# Reading a Nanobody Interface with a PRC-Barrel Protein

The target is a PRC-barrel domain-containing protein from a Solirubrobacterales bacterium.

Target sequence: MAAARTTQRLYGATKPGVAEARSWIGSRVTDSFGSGLGRLEDVWVDAEKGEPSWLLLREGRFGNGRHRLAPFEGATAGGGQVWLPFERDKVRSSPEIGSNEILTQALGDRLRKHYGVS

Starting nanobody, numbered sequentially along the chain: QVQLQESGGGLVQTGGSLRLSCKASGRIDNMIPLAWSRQAPGKQREFVASIILTDDSTYYSGSVKGRFTVSRDNAKETVYLQMNDLKPEDSAVYYCAALVLENEGGQGRMTFYWGRGTQVTVSS

This is the structural model for those sequences.
């Protein structure tokens, strides 16, 4: 049996779909400079389009991490890592996400304004 | 194993244009995102723009969207940042960076490579 247990697929011809994005769950997440942001815990999907919209991150190392949302758009994954086109301080100053939080229009608008995305 | 070299910086007046280049050398076959960042004196580095080299998808910070454009040559060795309608707040050292998937012993790792930077100065 061949010893290779993972084949990293970092790139493709098109933007990742839900299945590919969810395969990233558990990856270490970094900002645009390689600084650690925590781990990818979940991928939130646009209910109307069925496309990934937000990445749910768990910050911290010792089990007391906070949850943050970062935009899915522009994220790149490979080698057990996810890279985001944002600074660490941008992510760490975003609204904290509670355990029962849902993506209301108001929350979505706050997040889009915070990250400067449409 | 990858080296990045920026060029094209200089002094330009407000409203002017510059085109930066980032030339990659070495083993570039697994280079996926290439990103531009910048740092002004006394400030933290900020993300400017990125390109995903497999499909040419581009992403921009809000501060540069509509004014800056990222592109690349066909060989994926050079990535450009076209900067139009430049403002004094665009003055900074501009860096390119790349994430490269490297395989060691059958286990992939993403390695971050940085260029040395090129100075852009926009005068009033």
């Amino acid at each position: 049996m061949a010893a290779a247990r993972t084949t990293q697929r970092l790139y493709g011809a098109t933007k990742p779909g839900v299945a590919e994005a969810r395969s990233w769950i558990g990856s270490r997440v970094t900002d645009s400079f390689g600084s650690g942001l925590g781990r990818l815990e979940d991928v939130w999907v646009d209910a109307e389009k069925g496309e990934p919209s937000w990445l749910l991150l768990r910050e911290g190392r010792f089990g007391n991490g906070r949850h943050r949302l970062a935009p899915f758009e522009g994220a790149t994954a490979g080698g057990g890592q996810v890279w985001l086109p944002f600074e660490r301080d941008k992510v760490r100053s975003s609204p904290e996400i509670g355990s029962n939080e849902i993506l209301t229009q108001a929350l979505g608008d706050r997040l889009r304004k915070h990250y400067g995305v449409s | 194993q990858v080296q990045l070299q920026e060029s094209g910086g200089g002094l330009v007046q407000t409203g002017g244009s510059l085109r930066l280049s980032c030339k990659a050398s070495g083993r570039i076959d697994n280079m996926i995102p290439l990103a531009w960042s910048r740092q002004a004196p006394g400030k933290q580095r900020e993300f400017v723009a990125s390109i995903i080299l497999t499909d040419d998808s581009t992403y921009y910070s809000g501060s540069v969207k509509g004014r800056f454009t990222v592109s690349r040559d066909n060989a994926k060795e050079t990535v450009y940042l076209q900067m139009n309608d430049l403002k004094p707040e665009d003055s900074a050292v501009y860096y390119c960076a790349a994430l490269v998937l490297e395989n060691e012993g059958g286990q992939g790792r993403m390695t971050f490579y940085w260029g040395r930077g090129t100075q852009v100065t926009v005068s009033s």

All structures and binding changes here are computed predictions, not measurements.

## CDR2 and the start of CDR3

Problem 1. Imagine a binder that differs from the starting design only by S to G at position 50, in CDR2. How would its affinity compare?

Solution. Predicted affinity is far lower. The binder's S50 only grazes target W83 and P85, yet with glycine the binder cannot be placed reliably. Such light contacts do not explain the loss; glycine may loosen the local backbone.

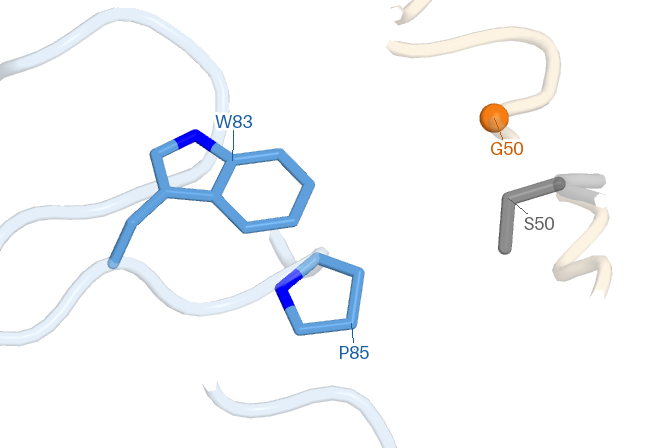
S to G at binder position 50 near target W83 and P85, with the old side chain gray, the new one orange and target residues blue. The close-ups each come from a single predicted structure, whose polar contacts are dashed; the text goes by what most predictions agree on, which may be fewer bonds.

Problem 2. Would T to N at position 54, in CDR2, be a step backward?

Solution. Yes, modelled binding worsens. The binder's T54 has no lasting contact with the target, and the variant's placement is uncertain, so the contacts offer no explanation.

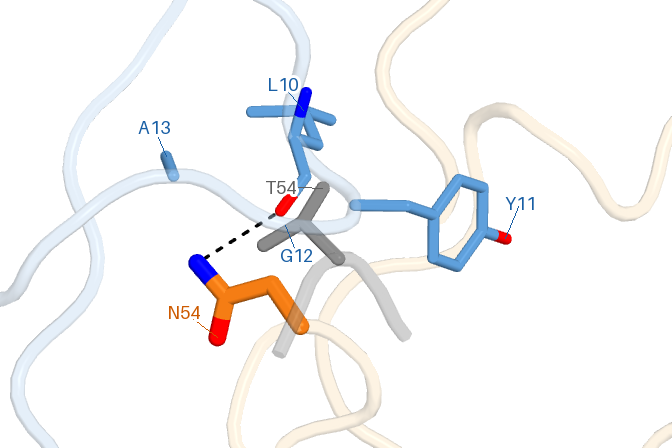
T to N at binder position 54, with target L10, Y11, G12 and A13.

Problem 3. For tighter binding, is it worth synthesizing a variant with S to L at position 50 and, in CDR3, L to G at position 101?

Solution. No, it is predicted to bind far worse. Beforehand, binder S50 brushes target W83 and P85, and binder L101 brushes target Q8 and G79. Afterward no dependable binding arrangement emerges, and this round cannot separate the two replacements.

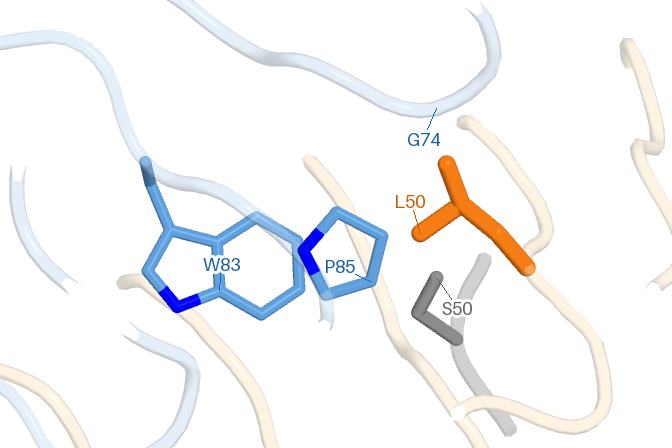
S to L at binder position 50, with target G74, W83 and P85.

Problem 4. Does L to V at position 99, in CDR3, affect binding?

Solution. It seems to: predicted binding improves, and V99 is carried forward. Both side chains rest against W83 on a target strand. Binder F47 gains contact with target F86 and binder M110 with target W83, while binder F112 leaves target S32. The shorter valine may let its neighbors settle closer around the tryptophan.

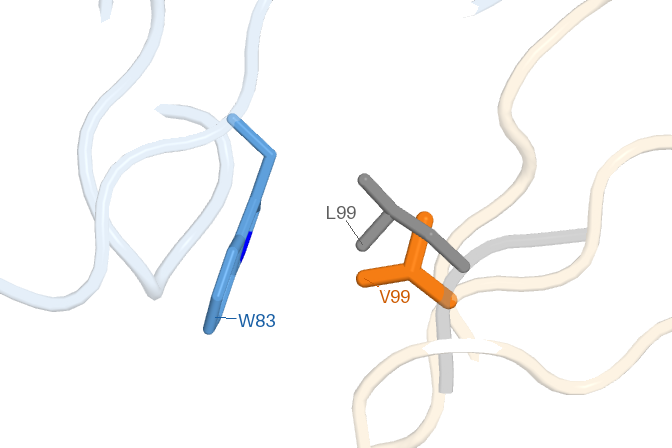
L to V at binder position 99, with target W83.

Problem 5. Does L to Q at position 101 enhance affinity over the best design so far?

Solution. No, computed affinity is diminished. Binder L101 now lies against target L10 and G78, whereas glutamine keeps only G78. Binder I32 and M110 also lose target T76, and binder F47 loses target F86. A polar amide is probably a poor partner for the target's nonpolar L10.

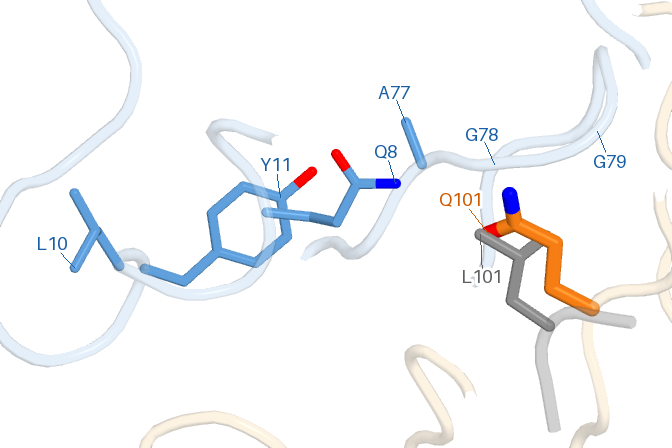
L to Q at binder position 101, with target residues including L10 and G78.

## Across the three binding loops

Problem 6. Imagine changing the best design so far by I to Y at position 32, in CDR1, and F to L at position 112, in CDR3. How would affinity compare?

Solution. Predicted affinity is higher, and both replacements are kept. Binder I32 touches target L10 and T76, while tyrosine finds no steady partner. Binder F112 covers target F33, G34 and W83, while leucine retains only F33. Meanwhile, binder I52 and T54 both reach target A13. The loops may be resettling, but neither replacement can take the credit alone.

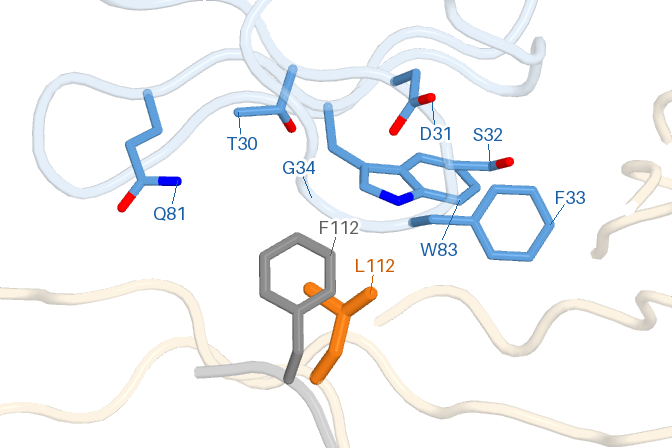
F to L at binder position 112, with target residues including F33, G34 and W83.

Problem 7. Would S to R at position 50, together with L to Q at position 101, be a step backward?

Solution. Yes, modelled binding worsens greatly. In the best design so far, binder S50 skims target W83 and P85, and binder L101 meets target L10 and G78; the variant has no trustworthy placement. Glutamine is already unfavorable alone, and arginine may add crowding. Glycine, leucine and arginine at position 50 all accompany large losses, suggesting a need for serine's small polar side chain, though only glycine is tested alone.

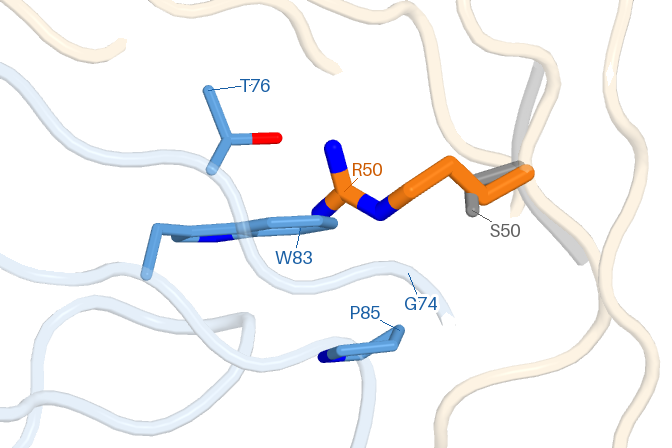
S to R at binder position 50, laid onto the earlier design's pose, with target G74, T76, W83 and P85.

Problem 8. Is G to P at position 108, in CDR3, worth synthesizing if the goal is tighter binding?

Solution. Likely so: predicted binding improves, and P108 is carried forward. Glycine hardly reaches target G79, while the proline ring sits against it. Proline also restricts the backbone, which may hold the loop in a useful shape. Elsewhere, binder Y32 gains target R9 and binder T54 loses target A13.

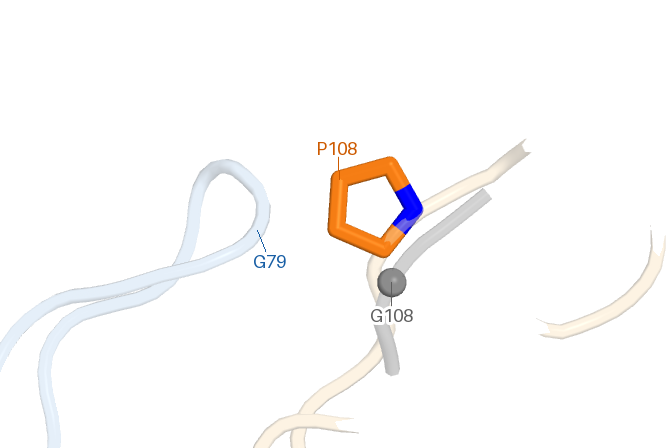
G to P at binder position 108, with target G79.

## Around the target's Y11 loop

Problem 9. Does I to L at position 52, in CDR2, combined with V to Y at position 100, in CDR3, affect binding?

Solution. It seems to: computed binding weakens. Binder I52 leans on target Y11, but leucine only skims target G12 and T76. Binder V100 lightly touches target T7, and tyrosine makes no stable contact. Losing Y11 is a plausible cause, though either replacement could contribute.

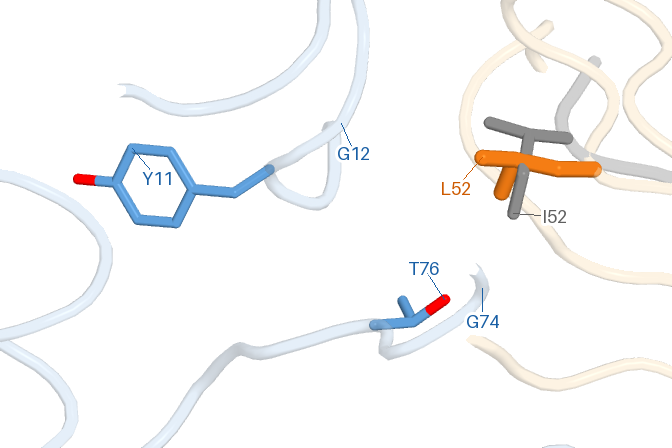
I to L at binder position 52, with target Y11, G12, G74 and T76.

Problem 10. Does M to I at position 31, in CDR1, plus I to L at position 52 enhance affinity over the best design so far?

Solution. No, predicted affinity is diminished. Position 31 holds no steady target contact with either side chain. Leucine at position 52 again trades target Y11 for glancing contact with G12 and T76.

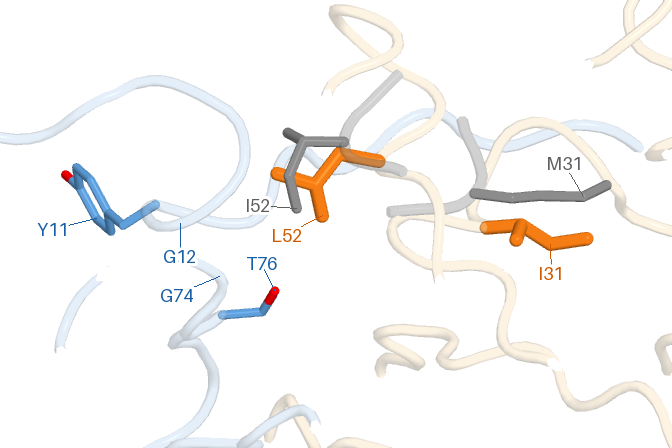
I to L at binder position 52 and M to I at position 31, with target Y11, G12, G74 and T76.

Problem 11. Imagine that M to I at position 31 is the only change to the best design so far. How would affinity compare?

Solution. Expected affinity is lower. Neither side chain engages the target consistently, so direct contacts do not explain this. Binder Y32 loses target R9, and the branched isoleucine may alter the shape of CDR1.

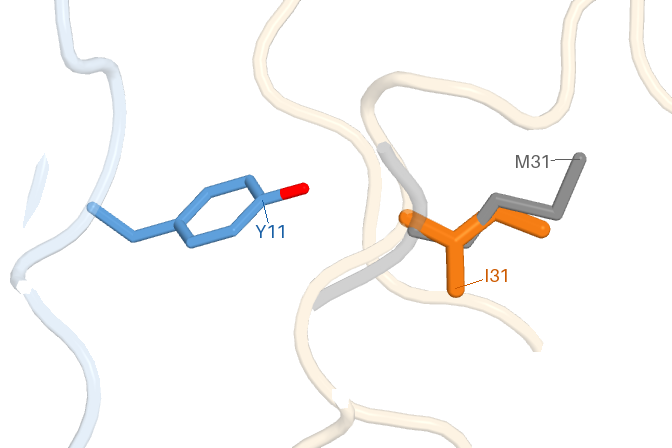
M to I at binder position 31, with target Y11.

Problem 12. Would I to L at position 52 alone be a step backward?

Solution. Yes, predicted binding worsens. Contact with target Y11 again gives way to faint contact with G12 and T76, although binder T54 regains target A13. Isoleucine and leucine are equal in size and both nonpolar, so the branching point probably determines the fit against the tyrosine.

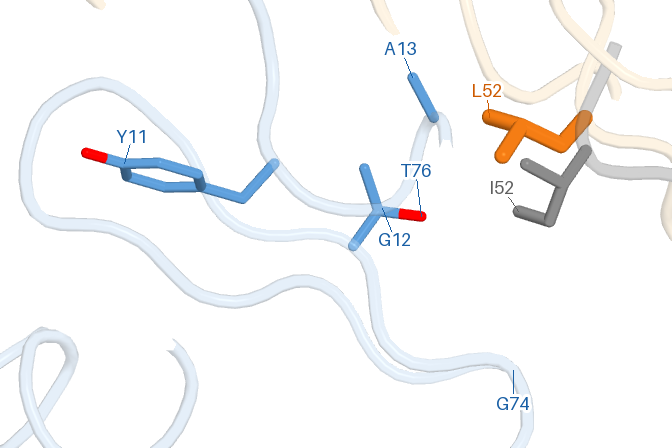
I to L at binder position 52, with target Y11, G12, A13, G74 and T76.

Problem 13. On the best design so far, is T to N at position 54 worth synthesizing for tighter binding?

Solution. Probably not; modelled binding looks unchanged, and T54 stays. Threonine brushes target R9 and Y11, while asparagine hydrogen-bonds to the backbone of target G12. That bond may only repay the cost of shedding water. The same replacement is unfavorable in round 2, so its effect appears to depend on the rest of the binder.

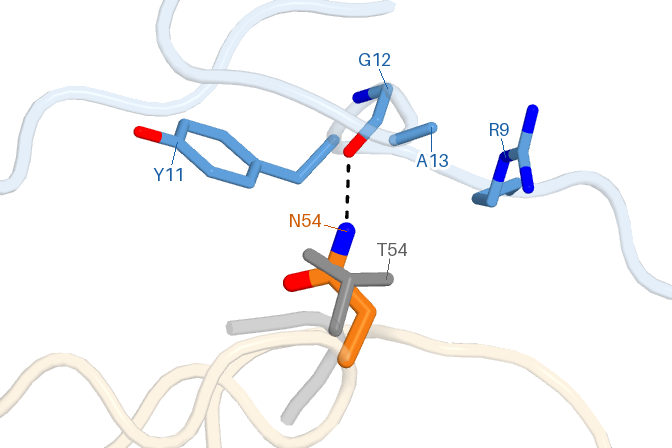
T to N at binder position 54, with target R9, Y11, G12 and A13.

## Along the target's N-terminal stretch

Problem 14. Does E to D at position 104, in CDR3, affect binding?

Solution. It doesn't appear to in the prediction, and E104 stays. Glutamate forms a salt bridge with target R5, which the shorter aspartate does not maintain. This pairing with a target loop apparently contributes little.

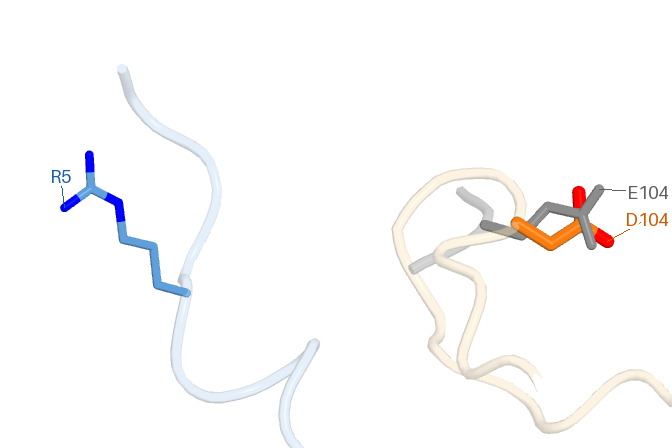
E to D at binder position 104, with target R5.

Problem 15. Does I to T at position 28, in CDR1, with I to L at position 52 enhance affinity over the best design so far?

Solution. No, computed affinity is greatly diminished. Position 52 loses target Y11 without finding another partner, binder Y32 loses target R9, and binder F47 loses target F86. Position 28 has no steady target contact before or after. The loss exceeds that from L52 alone, so threonine may remove nonpolar support within CDR1.

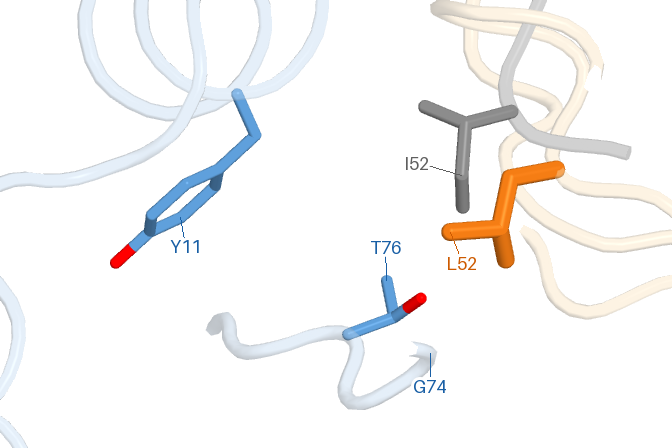
I to L at binder position 52, with target Y11, G74 and T76.

Problem 16. Imagine a version differing from the best design so far only by L to V at position 101. How would its affinity compare?

Solution. Predicted affinity is comparable, and L101 stays. Both residues form a backbone-to-backbone hydrogen bond with target Q8 and nestle against target L10 and G78; valine also presses on Q8. Given the glutamine result, nonpolar character seems to matter more here than exact length.

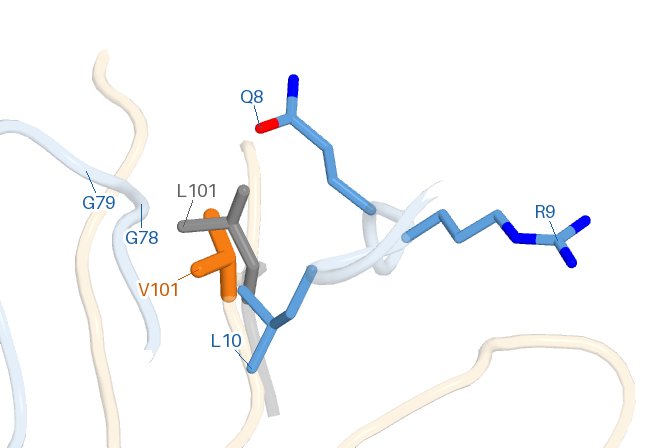
L to V at binder position 101, with target Q8, R9, L10, G78 and G79.

Problem 17. Would N to S at position 103, in CDR3, be a step backward?

Solution. No, the prediction is more like standing still, and N103 stays. Either residue hydrogen-bonds through its backbone to that of target T6, which likely explains the tolerance. Binder Y32 loses target R9, as in the other neutral rounds, so that contact seems dispensable.

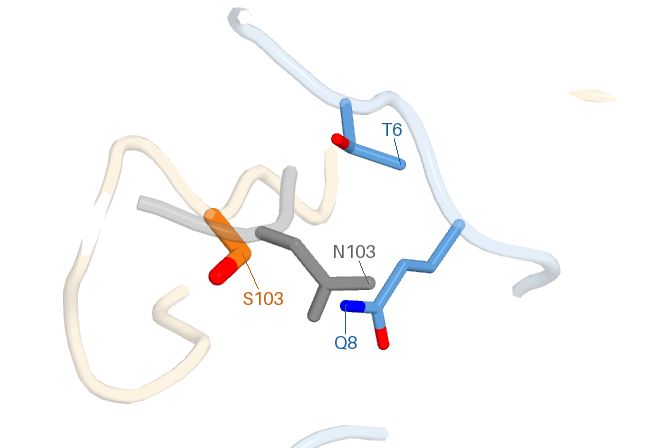
N to S at binder position 103, with target T6 and Q8.

## The whole interface

The best design overall comes from round 8. It carries I to Y at position 32, L to V at position 99, G to P at position 108 and F to L at position 112. It is predicted to bind far better than the start, with moderate confidence in the modelled interface.

Final sequence: QVQLQESGGGLVQTGGSLRLSCKASGRIDNMYPLAWSRQAPGKQREFVASIILTDDSTYYSGSVKGRFTVSRDNAKETVYLQMNDLKPEDSAVYYCAAVVLENEGGQPRMTLYWGRGTQVTVSS

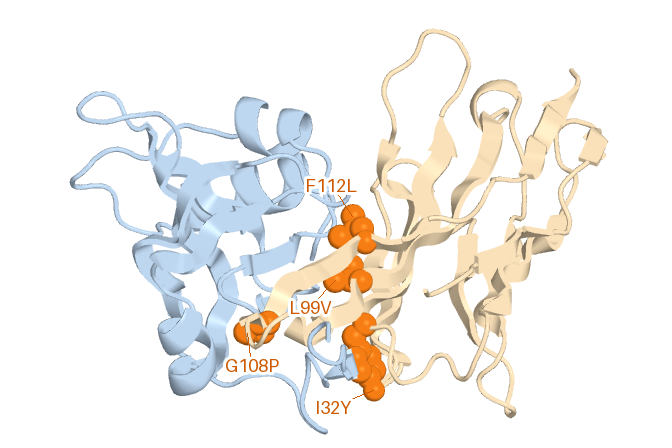
The final complex, with the target pale blue, the binder pale orange and side chains that differ from the start as orange spheres.

The predictions favor a largely nonpolar binding surface. Binder P33, A35, V99 and M110 surround target W83, while binder S37, R45, L112 and W114 meet target F33. Framework F47 lies against target S32, P85 and F86 and makes a backbone hydrogen bond with target E87. Binder positions 101 and 103 pair with the target's backbone at Q8 and T6.

The favored side chains are a compact valine at position 99, isoleucine at 52 against target Y11, leucine or valine at 101 against target L10, and proline at 108 against target G79. Binder Y32 and L112 are supported only as a pair. Positions 54, 103 and 104 tolerate the polar replacements tried in the final design, without gain.

The predictions argue against replacing binder S50, and against leucine at 52, glutamine at 101, isoleucine at 31 and probably threonine at 28. Several of these positions make little or no contact with the target, so a lack of contact does not make a residue free to change.